# Side-chain edits in a minibinder against a putative Spirochaetaceae enzyme

The target is a putative enzyme of extracellular polysaccharide biosynthesis from Spirochaetaceae, or possibly one domain of it. Its binding site lies mainly across a set of β-strands, with contributions from neighbouring loops and helical residues.

Target sequence: MIVHIVMWRLKPDLDDKQDALKHIIGALESLPGTVPQIRSFEVGAPNLSTSPAGFDVALYSRFDSLEDLDAYRVHPAHQKVAELIQSLVSERAVVDYQA

Starting binder, 80 residues: QSEEEEEEEELMEKELEKEPERMREFVQAAIDFAVEIMEERRRENGGGGDDDDLAAEVRREKIKIYKAARKNYRRYNFSQ

Modelled complex:
């Protein structure tokens, strides 16, 4: 079991950050129905009102193997979502580990 | 053993405070989100689990996230 955690920070100069968040979250949530290698896929906002961490979107996902994670990374649906996200964020941070 | 894991968590927390700010921010955010998910899954299962089991699971997840971040944390900046 591989855990794949990603955190994103929105671009500071976006006209409508809430609209950008809705698009990112909706696009991410479309992936479990399209990419068969996804074992679990949780999307959320890690920033609480009391946390100054500054990340706007979080992904916690699980895959059966590194091969399945790689299949997810190269999947056309994921690549389209990644392009959308990259256009709206200033930072992406990632960690992977064996669970 | 849970006593060894508690000691490891304490050491991890001290070591984490020495890491660069960006890595600290990521690790803390990742832990907070992972804990939220674990708590949600427990509630969906009717809340029948032992609170000590959850605390141990959370501790193990914290340690795994920090150790993984030391090894393969990656950050990408995108210019405007």
């Amino acid at each position: 079991m591989i855990v794949h955690i990603v955190m994103w920070r929105l671009k500071p100069d976006l006209d409508d950050k809430q609209d950008a968040l809705k698009h990112i979250i909706g696009a991410l949530e479309s992936l479990p129905g399209t990419v068969p290698q996804i074992r679990s896929f949780e999307v959320g906002a890690p920033n609480l009102s009391t946390s100054p961490a500054g990340f706007d979107v979080a992904l916690y996902s699980r895959f059966d193997s590194l091969e399945d994670l790689d299949a997810y990374r190269v999947h056309p649906a994921h690549q389209k979502v990644a392009e959308l996200i990259q256009s709206l964020v200033s930072e992406r941070a990632v960690v992977d580990y064996q669970a | 053993q849970s006593e060894e894991e508690e000691e490891e968590e304490e050491l991890m927390e001290k070591e984490l405070e020495k890491e660069p700010e960006r890595m600290r921010e990521f690790v803390q955010a990742a832990i907070d989100f992972a804990v939220e998910i674990m708590e949600e899954r427990r509630r969906e299962n009717g809340g029948g689990g032992d609170d000590d089991d959850l605390a141990a699971e959370v501790r193990r997840e914290k340690i795994k996230i920090y150790k993984a971040a030391r090894k393969n944390y990656r950050r990408y900046n995108f210019s405007q």

The binder lays its second helix over target Ile5, Met7, Phe55 and Tyr60, and its third helix against target Tyr97. A short strand pairs with the target backbone between Ser90 and Val94. All structures and outcomes here are computed, and none has been tested experimentally.

Each mutant is built on the running best and compared with it. Residues belong to the binder unless identified as the target's.

## Tyrosine in place of Phe26, glutamine in place of Ala34

This mutant is predicted to bind far less strongly than the running best, still the starting design, and has no reliable docked structure. Phe26 normally sits among target Ile5, Met7, Phe55 and Val95, while Ala34 meets target Tyr60. Either a buried hydroxyl or a bulkier glutamine might disturb that fit.

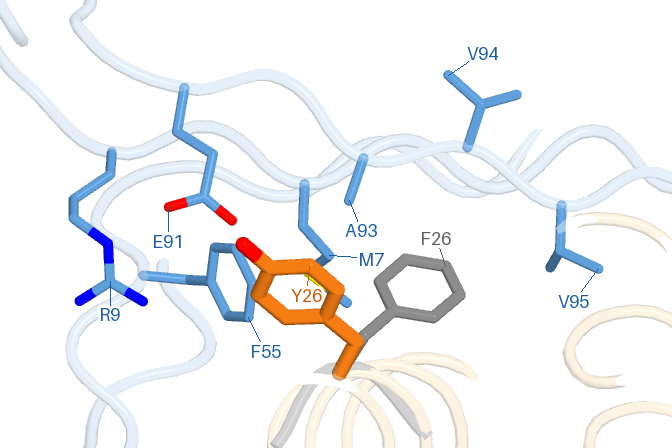
Tyrosine in place of Phe26, overlaid on the earlier pose near target Met7, Phe55 and Val95, with the old side chain gray, the new one orange and target residues blue. Here and below, any dashes link polar atoms that lie close in one sampled model; some don't hold up in repeat predictions, and the text doesn't count them.

## Arginine in place of Glu36, glycine in place of Ala68, asparagine in place of Arg74

In silico, these edits should scarcely alter affinity. Arg36 gains a hydrogen bond to the backbone of target Ala45, while Gly68 only grazes target Tyr97, on which alanine rests. Asn74 keeps the bond to target Val94, which runs between backbones and needs no particular side chain.

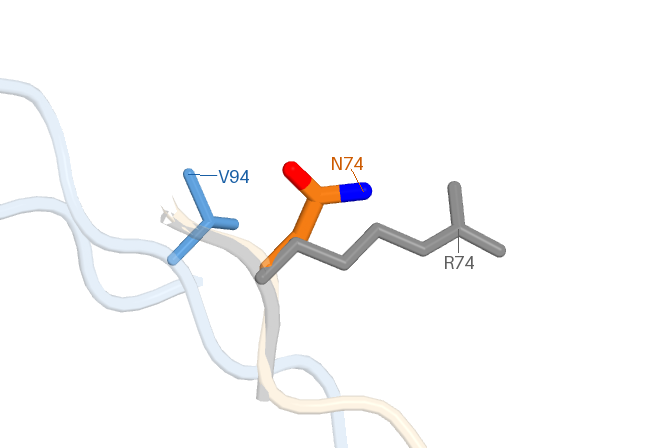
Asparagine in place of Arg74, beside target Val94.

## Aspartate in place of both Ile37 and Phe78

Against the running best, this mutant is predicted to be a poorer binder. Ile37 covers target Glu42 and Tyr60, whereas Asp37 brings a like charge up to that glutamate. Asp78 gives up the phenylalanine's hold on target Gln86 and Val89 through Arg92. Repulsion and lost packing may both contribute.

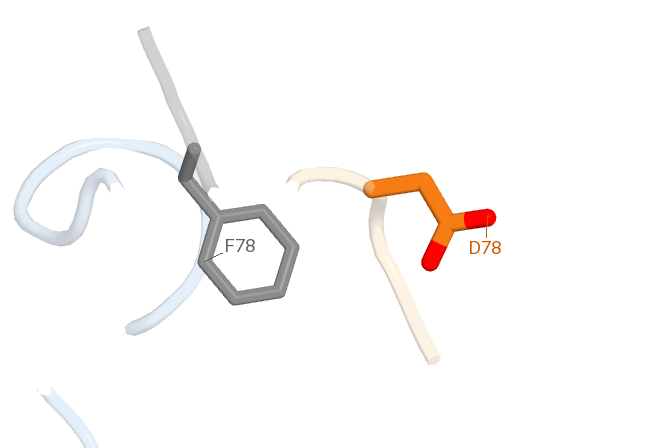
Aspartate in place of Phe78, with the old binder overlaid on the new pose and no target residue near enough to draw.

## Aspartate in place of Ala30, glutamate in place of Tyr76, leucine in place of Phe78

For predicted binding, this combination is severely detrimental, leaving no dependable pose. Ala30 faces hydrophobic target Ile5, where a carboxylate would be costly to bury. The strand also loses both rings that lie against target Arg92, so no single cause can be assigned.

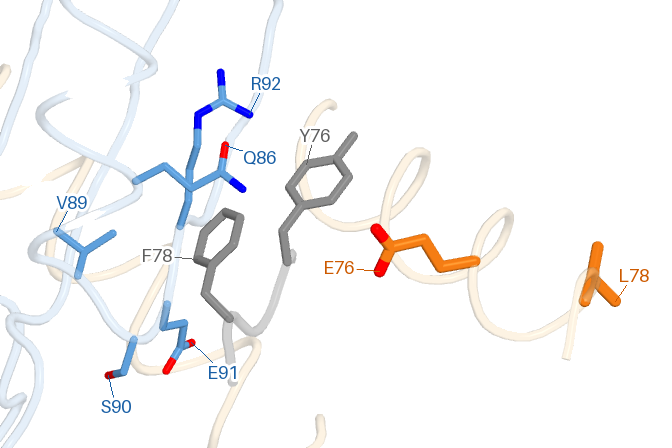
Leucine in place of Phe78 and glutamate in place of Tyr76, overlaid on the earlier pose near target Gln86, Val89 and Arg92.

## Glutamate in place of Ser2, proline in place of Glu61, lysine in place of Arg74

According to the structural model, these edits leave binding essentially unaffected. Position 2 has no stable target contact in either form, and Lys74 preserves backbone pairing with target Val94. Pro61 forfeits hydrogen bonds to target Tyr60 and Tyr97, suggesting that these are dispensable or offset by new bonds elsewhere.

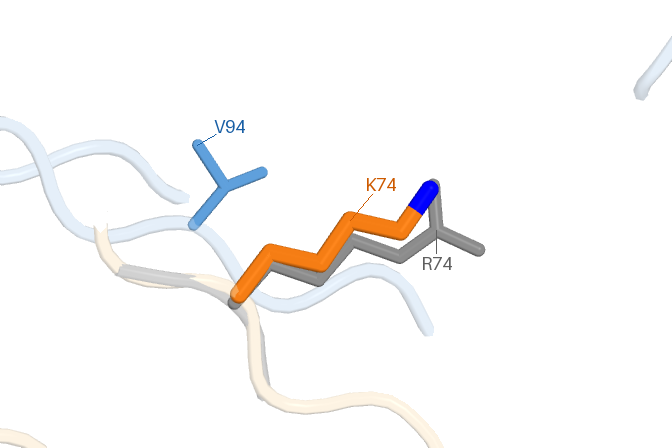
Lysine in place of Arg74, beside target Val94.

## Lysine in place of Glu61, arginine in place of Lys64

With this pair, computed binding stays about level. Lys61 only brushes target Tyr60, again abandoning the glutamate's hydrogen bonds. Arg64 lies against target Tyr97 as lysine does, both offering the ring a long aliphatic stem.

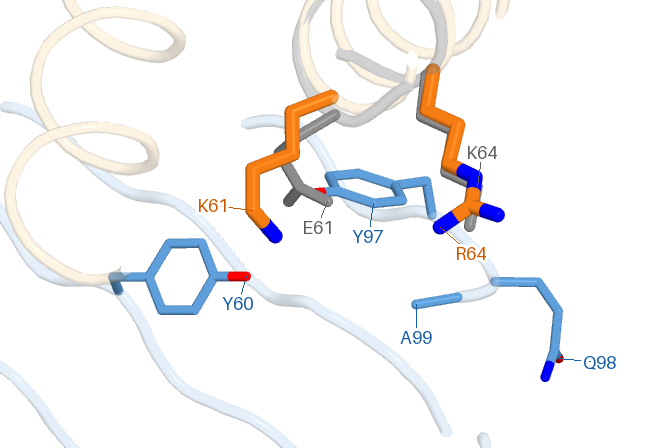
Arginine in place of Lys64 and lysine in place of Glu61, near target Tyr60 and Tyr97.

## Lysine in place of Glu25, isoleucine in place of Lys64, leucine in place of Tyr76

This mutant is expected to bind about as strongly as the running best. Lys25 trades a salt bridge with target Arg9 for contact with target Ala53. Ile64 still meets target Tyr97, so a positive charge seems unnecessary there. Leu76 loses the tyrosine's packing on target Arg92 but retains the backbone bond.

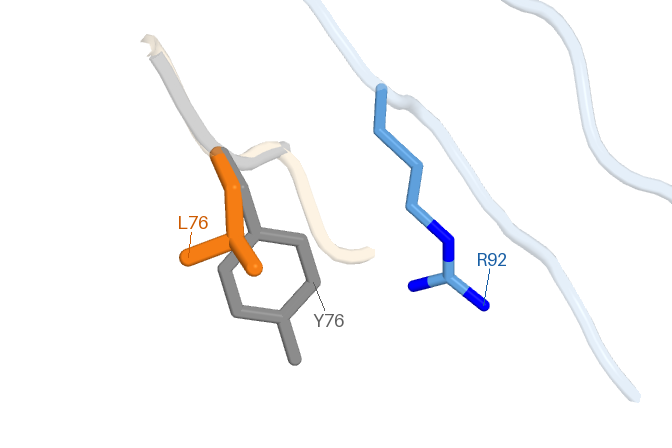
Leucine in place of Tyr76, beside target Arg92.

## Lysine in place of Glu40, glutamate in place of Arg41, alanine in place of Tyr73

In silico, these edits should raise affinity, and the mutant becomes the running best. Arg41 pairs with target Glu42 but sits close to the like charge of target Arg62. Now Lys40, at a previously unengaged position, takes over the bridge to target Glu42, and Glu41 forms one with target Arg62. This charge matching plausibly explains the gain, although the removal of Tyr73, a marginal contact, is not tested separately.

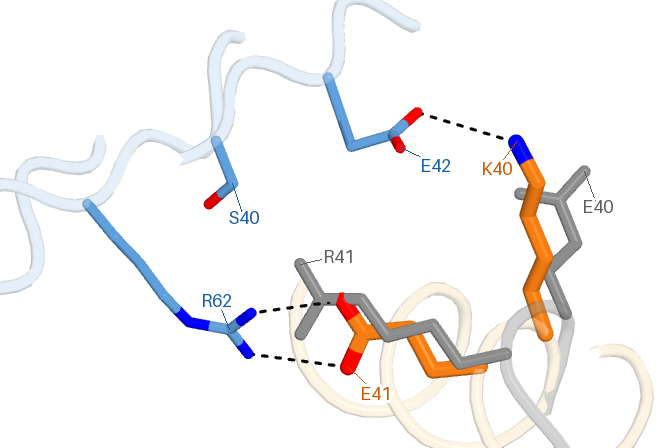
Glutamate in place of Arg41 and lysine in place of Glu40, facing target Ser40, Glu42 and Arg62.

## Arginine in place of Glu61, aspartate in place of Asn72

Against the new running best, this mutant is predicted to be a weaker binder. Arg61 loses the glutamate's hydrogen bond and packing with target Tyr97, and Asp72 loses a light contact with target Val94 through Asp96. Since proline and lysine are tolerated at 61 in earlier mutants, the lost bond alone is an unconvincing explanation.

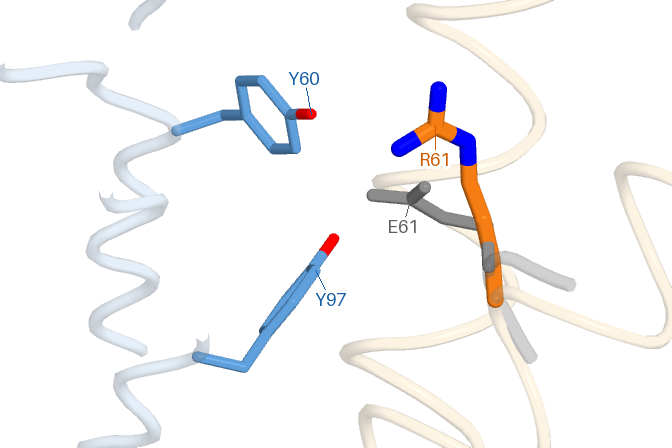
Arginine in place of Glu61, near target Tyr60 and Tyr97.

## Serine in place of Ala34, valine in place of Ile37

For modelled binding, this pair is roughly neutral. Ser34 is small enough to sit against target Tyr60 as alanine does. Val37 keeps the isoleucine's branched, nonpolar character and its contacts with target Glu42 and Tyr60.

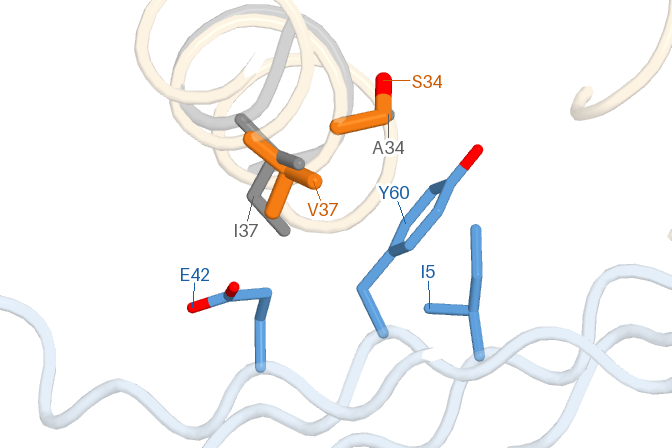
Valine in place of Ile37 and serine in place of Ala34, near target Ile5, Glu42 and Tyr60.

## Histidine in place of Phe33, glycine in place of Ala34, tyrosine in place of Lys64

According to the structural model, these edits sharply decrease binding, and no credible complex emerges. Phe33 normally spans target Met7, Gly44 and Ala58 through Tyr60, a patch that a smaller, polar histidine may cover poorly. Glycine could also destabilise the helix, and the effect of Tyr64 beside target Tyr97 is unresolved.

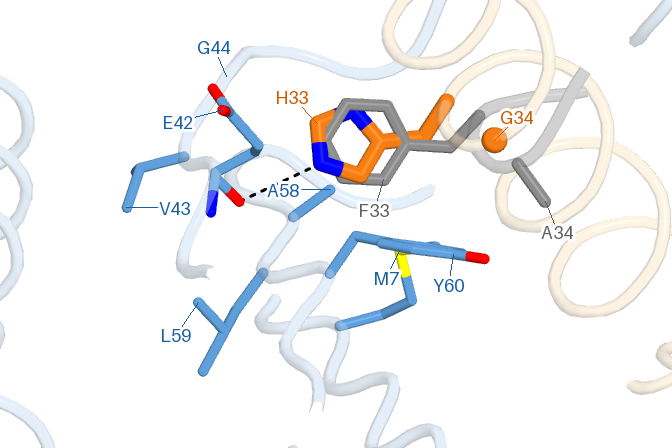
Histidine in place of Phe33 and glycine in place of Ala34, near target Met7, Gly44, Ala58 and Tyr60.

## Methionine in place of Arg22, glutamate in place of Lys64, asparagine in place of Ile65

With these edits, predicted binding falls steeply and the pose shifts. Met22 cannot keep the salt bridge to target Glu91, and Glu64 leaves target Tyr97. Asn65 still touches that tyrosine but, unlike isoleucine, misses target Ile5. Polar substitutions may have loosened the third helix's hydrophobic footing.

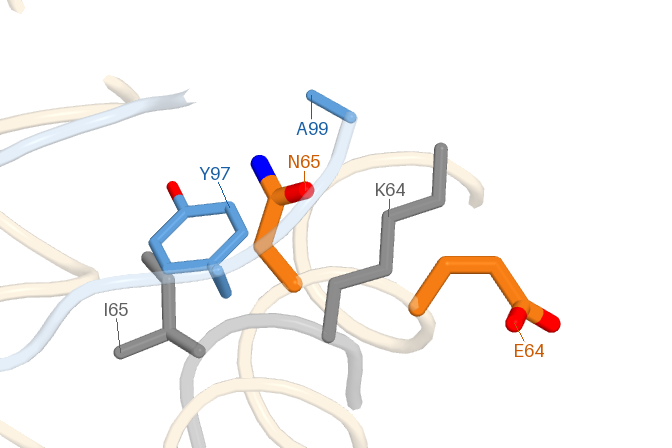
Asparagine in place of Ile65 and glutamate in place of Lys64, near target Tyr97 and Ala99, with the old binder overlaid on the new pose.

## Tyrosine in place of both Arg22 and Phe78, leucine in place of Phe26

The expected binding of this mutant is about equal to that of the running best. Tyr22 drops the bridge to target Glu91. Leu26 loses target Phe55 and Val94 but keeps hydrophobic contact with target Met7, Ala93 and Val95. Phe78 is disengaged in the current running best, whereas Tyr78 settles on target Gln86, Val89 and Ser90, perhaps compensating.

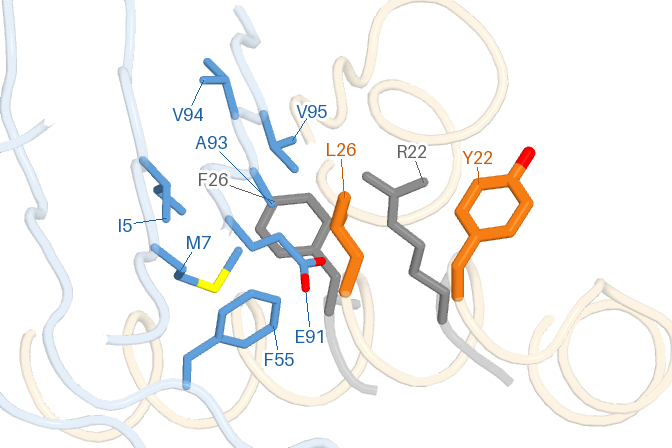
Leucine in place of Phe26 and tyrosine in place of Arg22, near target Met7, Phe55, Glu91 and Val95.

## Glutamate in place of Ala29, leucine in place of Phe33, glycine in place of Ala34

In silico, these edits should greatly lower affinity. Glu29 adds a hydrogen bond to the backbone of target Phe55 but places a charge against that ring and target Met7. Leu33 no longer reaches target Gly44, Ala58 or Leu59, and Gly34 hardly meets target Tyr60. Thinner packing is a likely cause, though both edits of Phe33 come with Gly34 and cannot be separated from it.

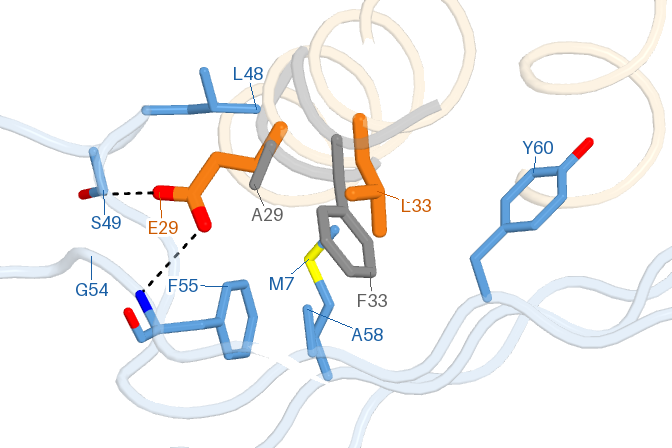
Leucine in place of Phe33 and glutamate in place of Ala29, near target Met7, Phe55, Ala58 and Tyr60.

## Valine in place of Ile65, phenylalanine in place of Arg75

Against the running best, this mutant is predicted to be a better binder, and it is carried forward. Val65 releases target Ile5 but stays on target Tyr97. Phe75 rests on target Ala93, where arginine has no lasting contact. Asn72 and Arg74 also regain hydrogen bonds to the backbone of target Asp96 and Val94, respectively, while Arg22 loses its salt bridge. A better-seated strand may explain the gain, but neither edit is isolated.

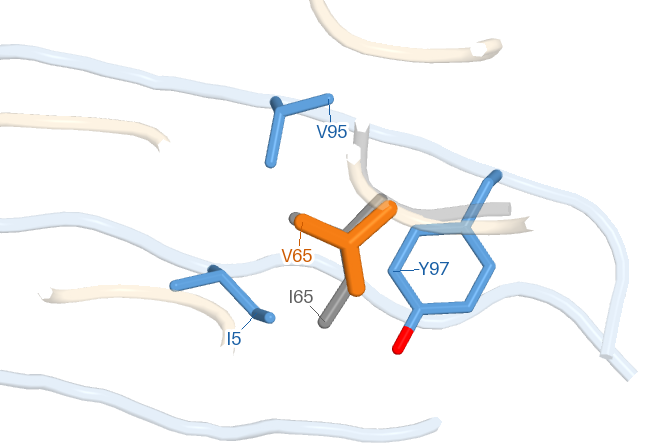
Valine in place of Ile65, near target Ile5, Val95 and Tyr97.

## Asparagine in place of Asp32, valine in place of Ile37

For computed binding, this pair is close to neutral. Neither residue at 32 engages the target steadily, and Val37 again reproduces the isoleucine's contacts with target Glu42 and Tyr60.

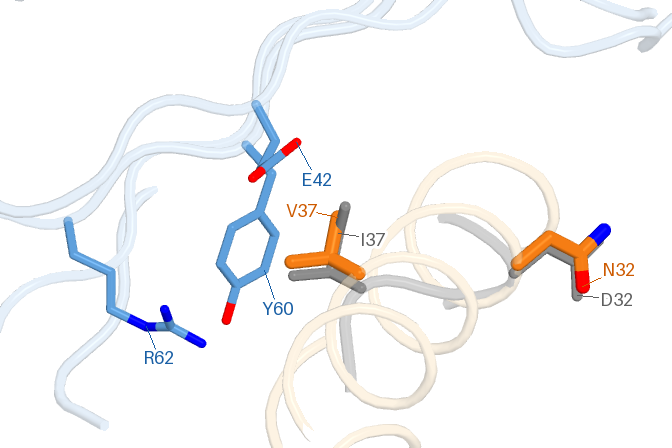
Valine in place of Ile37 and asparagine in place of Asp32, near target Glu42, Tyr60 and Arg62.

## Asparagine in place of Asp32, serine in place of Ala34, lysine in place of Arg74

According to the structural model, these edits leave binding much as it is. Asn32 skims target Thr50, and Ser34 stays against target Tyr60. Lys74 retains the pairing with target Val94 while shedding both a salt bridge to target Asp96 and an unfavourable approach to target Arg73, losses that may cancel.

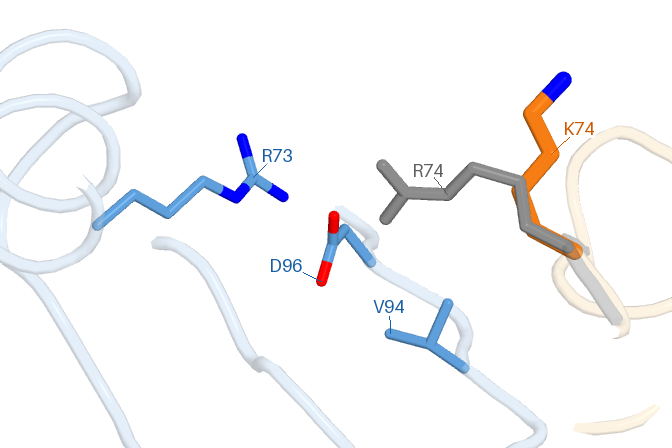
Lysine in place of Arg74, near target Arg73, Val94 and Asp96.

## Glutamine in place of Phe26, histidine in place of Phe78

With this pair, predicted binding drops sharply. Gln26 keeps target Phe55 and Ala93 but loses target Met7, Val94 and Val95. Phe78 is engaged again in the running best, and His78 surrenders its packing and its backbone bond to target Ser90. The earlier tolerance of Leu26 suggests that polarity matters at 26, although either edit could be responsible.

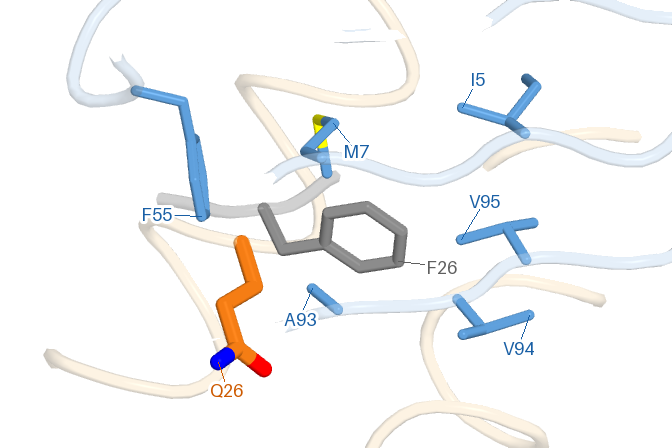
Glutamine in place of Phe26, near target Met7, Phe55, Ala93 and Val95.

## Valine in place of Ala29, threonine in place of Ile37, tyrosine in place of Phe78

This mutant is expected to bind less strongly than the running best. Val29 exchanges target Phe55 for target Pro46, Thr37 loses target Glu42, and nearby Phe33 slips off target Met7 and Leu59. Tyr78 keeps much of the phenylalanine's contact and is tolerated in an earlier mutant, so the helix edits seem the likelier cause.

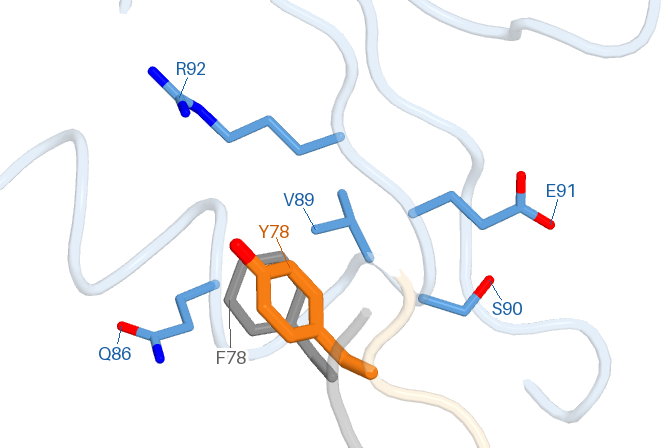
Tyrosine in place of Phe78, beside target Gln86 and Val89 through Arg92.

## The best design and what the target asks of a binder

The overall best design carries Lys40, Glu41, Val65, Ala73 and Phe75. It is predicted to bind better than the starting design, with a confidently modelled interface.

Final sequence: QSEEEEEEEELMEKELEKEPERMREFVQAAIDFAVEIMEKERRENGGGGDDDDLAAEVRREKIKVYKAARKNARFYNFSQ

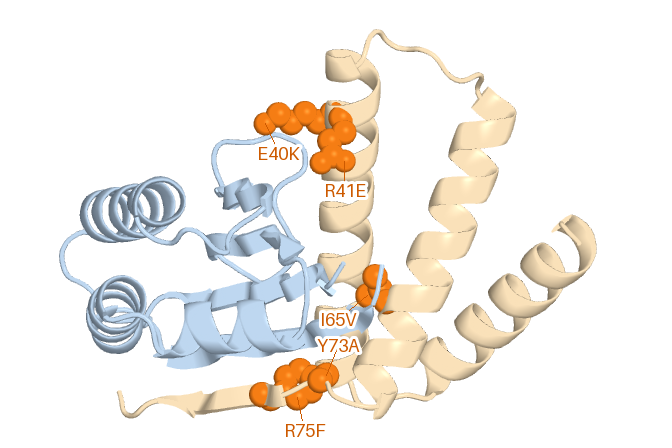
The final complex, with the target pale blue, the binder pale orange and side chains that differ from the start as orange spheres.

Because every mutant combines edits, preferences at single positions remain inferences. The predictions favour a hydrophobic second helix over target Ile5, Met7, Phe55 and Tyr60: phenylalanine or leucine at 26, phenylalanine at 33, alanine at 29 and 30, alanine or serine at 34, and isoleucine or valine at 37. Beside this patch, they favour a positive residue at 40 for target Glu42 and a negative one at 41 for target Arg62.

Target Tyr97 appears to suit lysine, arginine or isoleucine at 64 and a branched hydrophobe at 65. The strand is best kept paired with the target backbone, with phenylalanine at 75 and phenylalanine or tyrosine at 78, while 74 and 76 accept some variation.

Weaker predicted binding accompanies polar residues at 26, 33, 37 or 65, acidic residues at 29, 30 or 64, glycine or glutamine at 34, and aspartate, leucine or histidine at 78. These are the choices to avoid.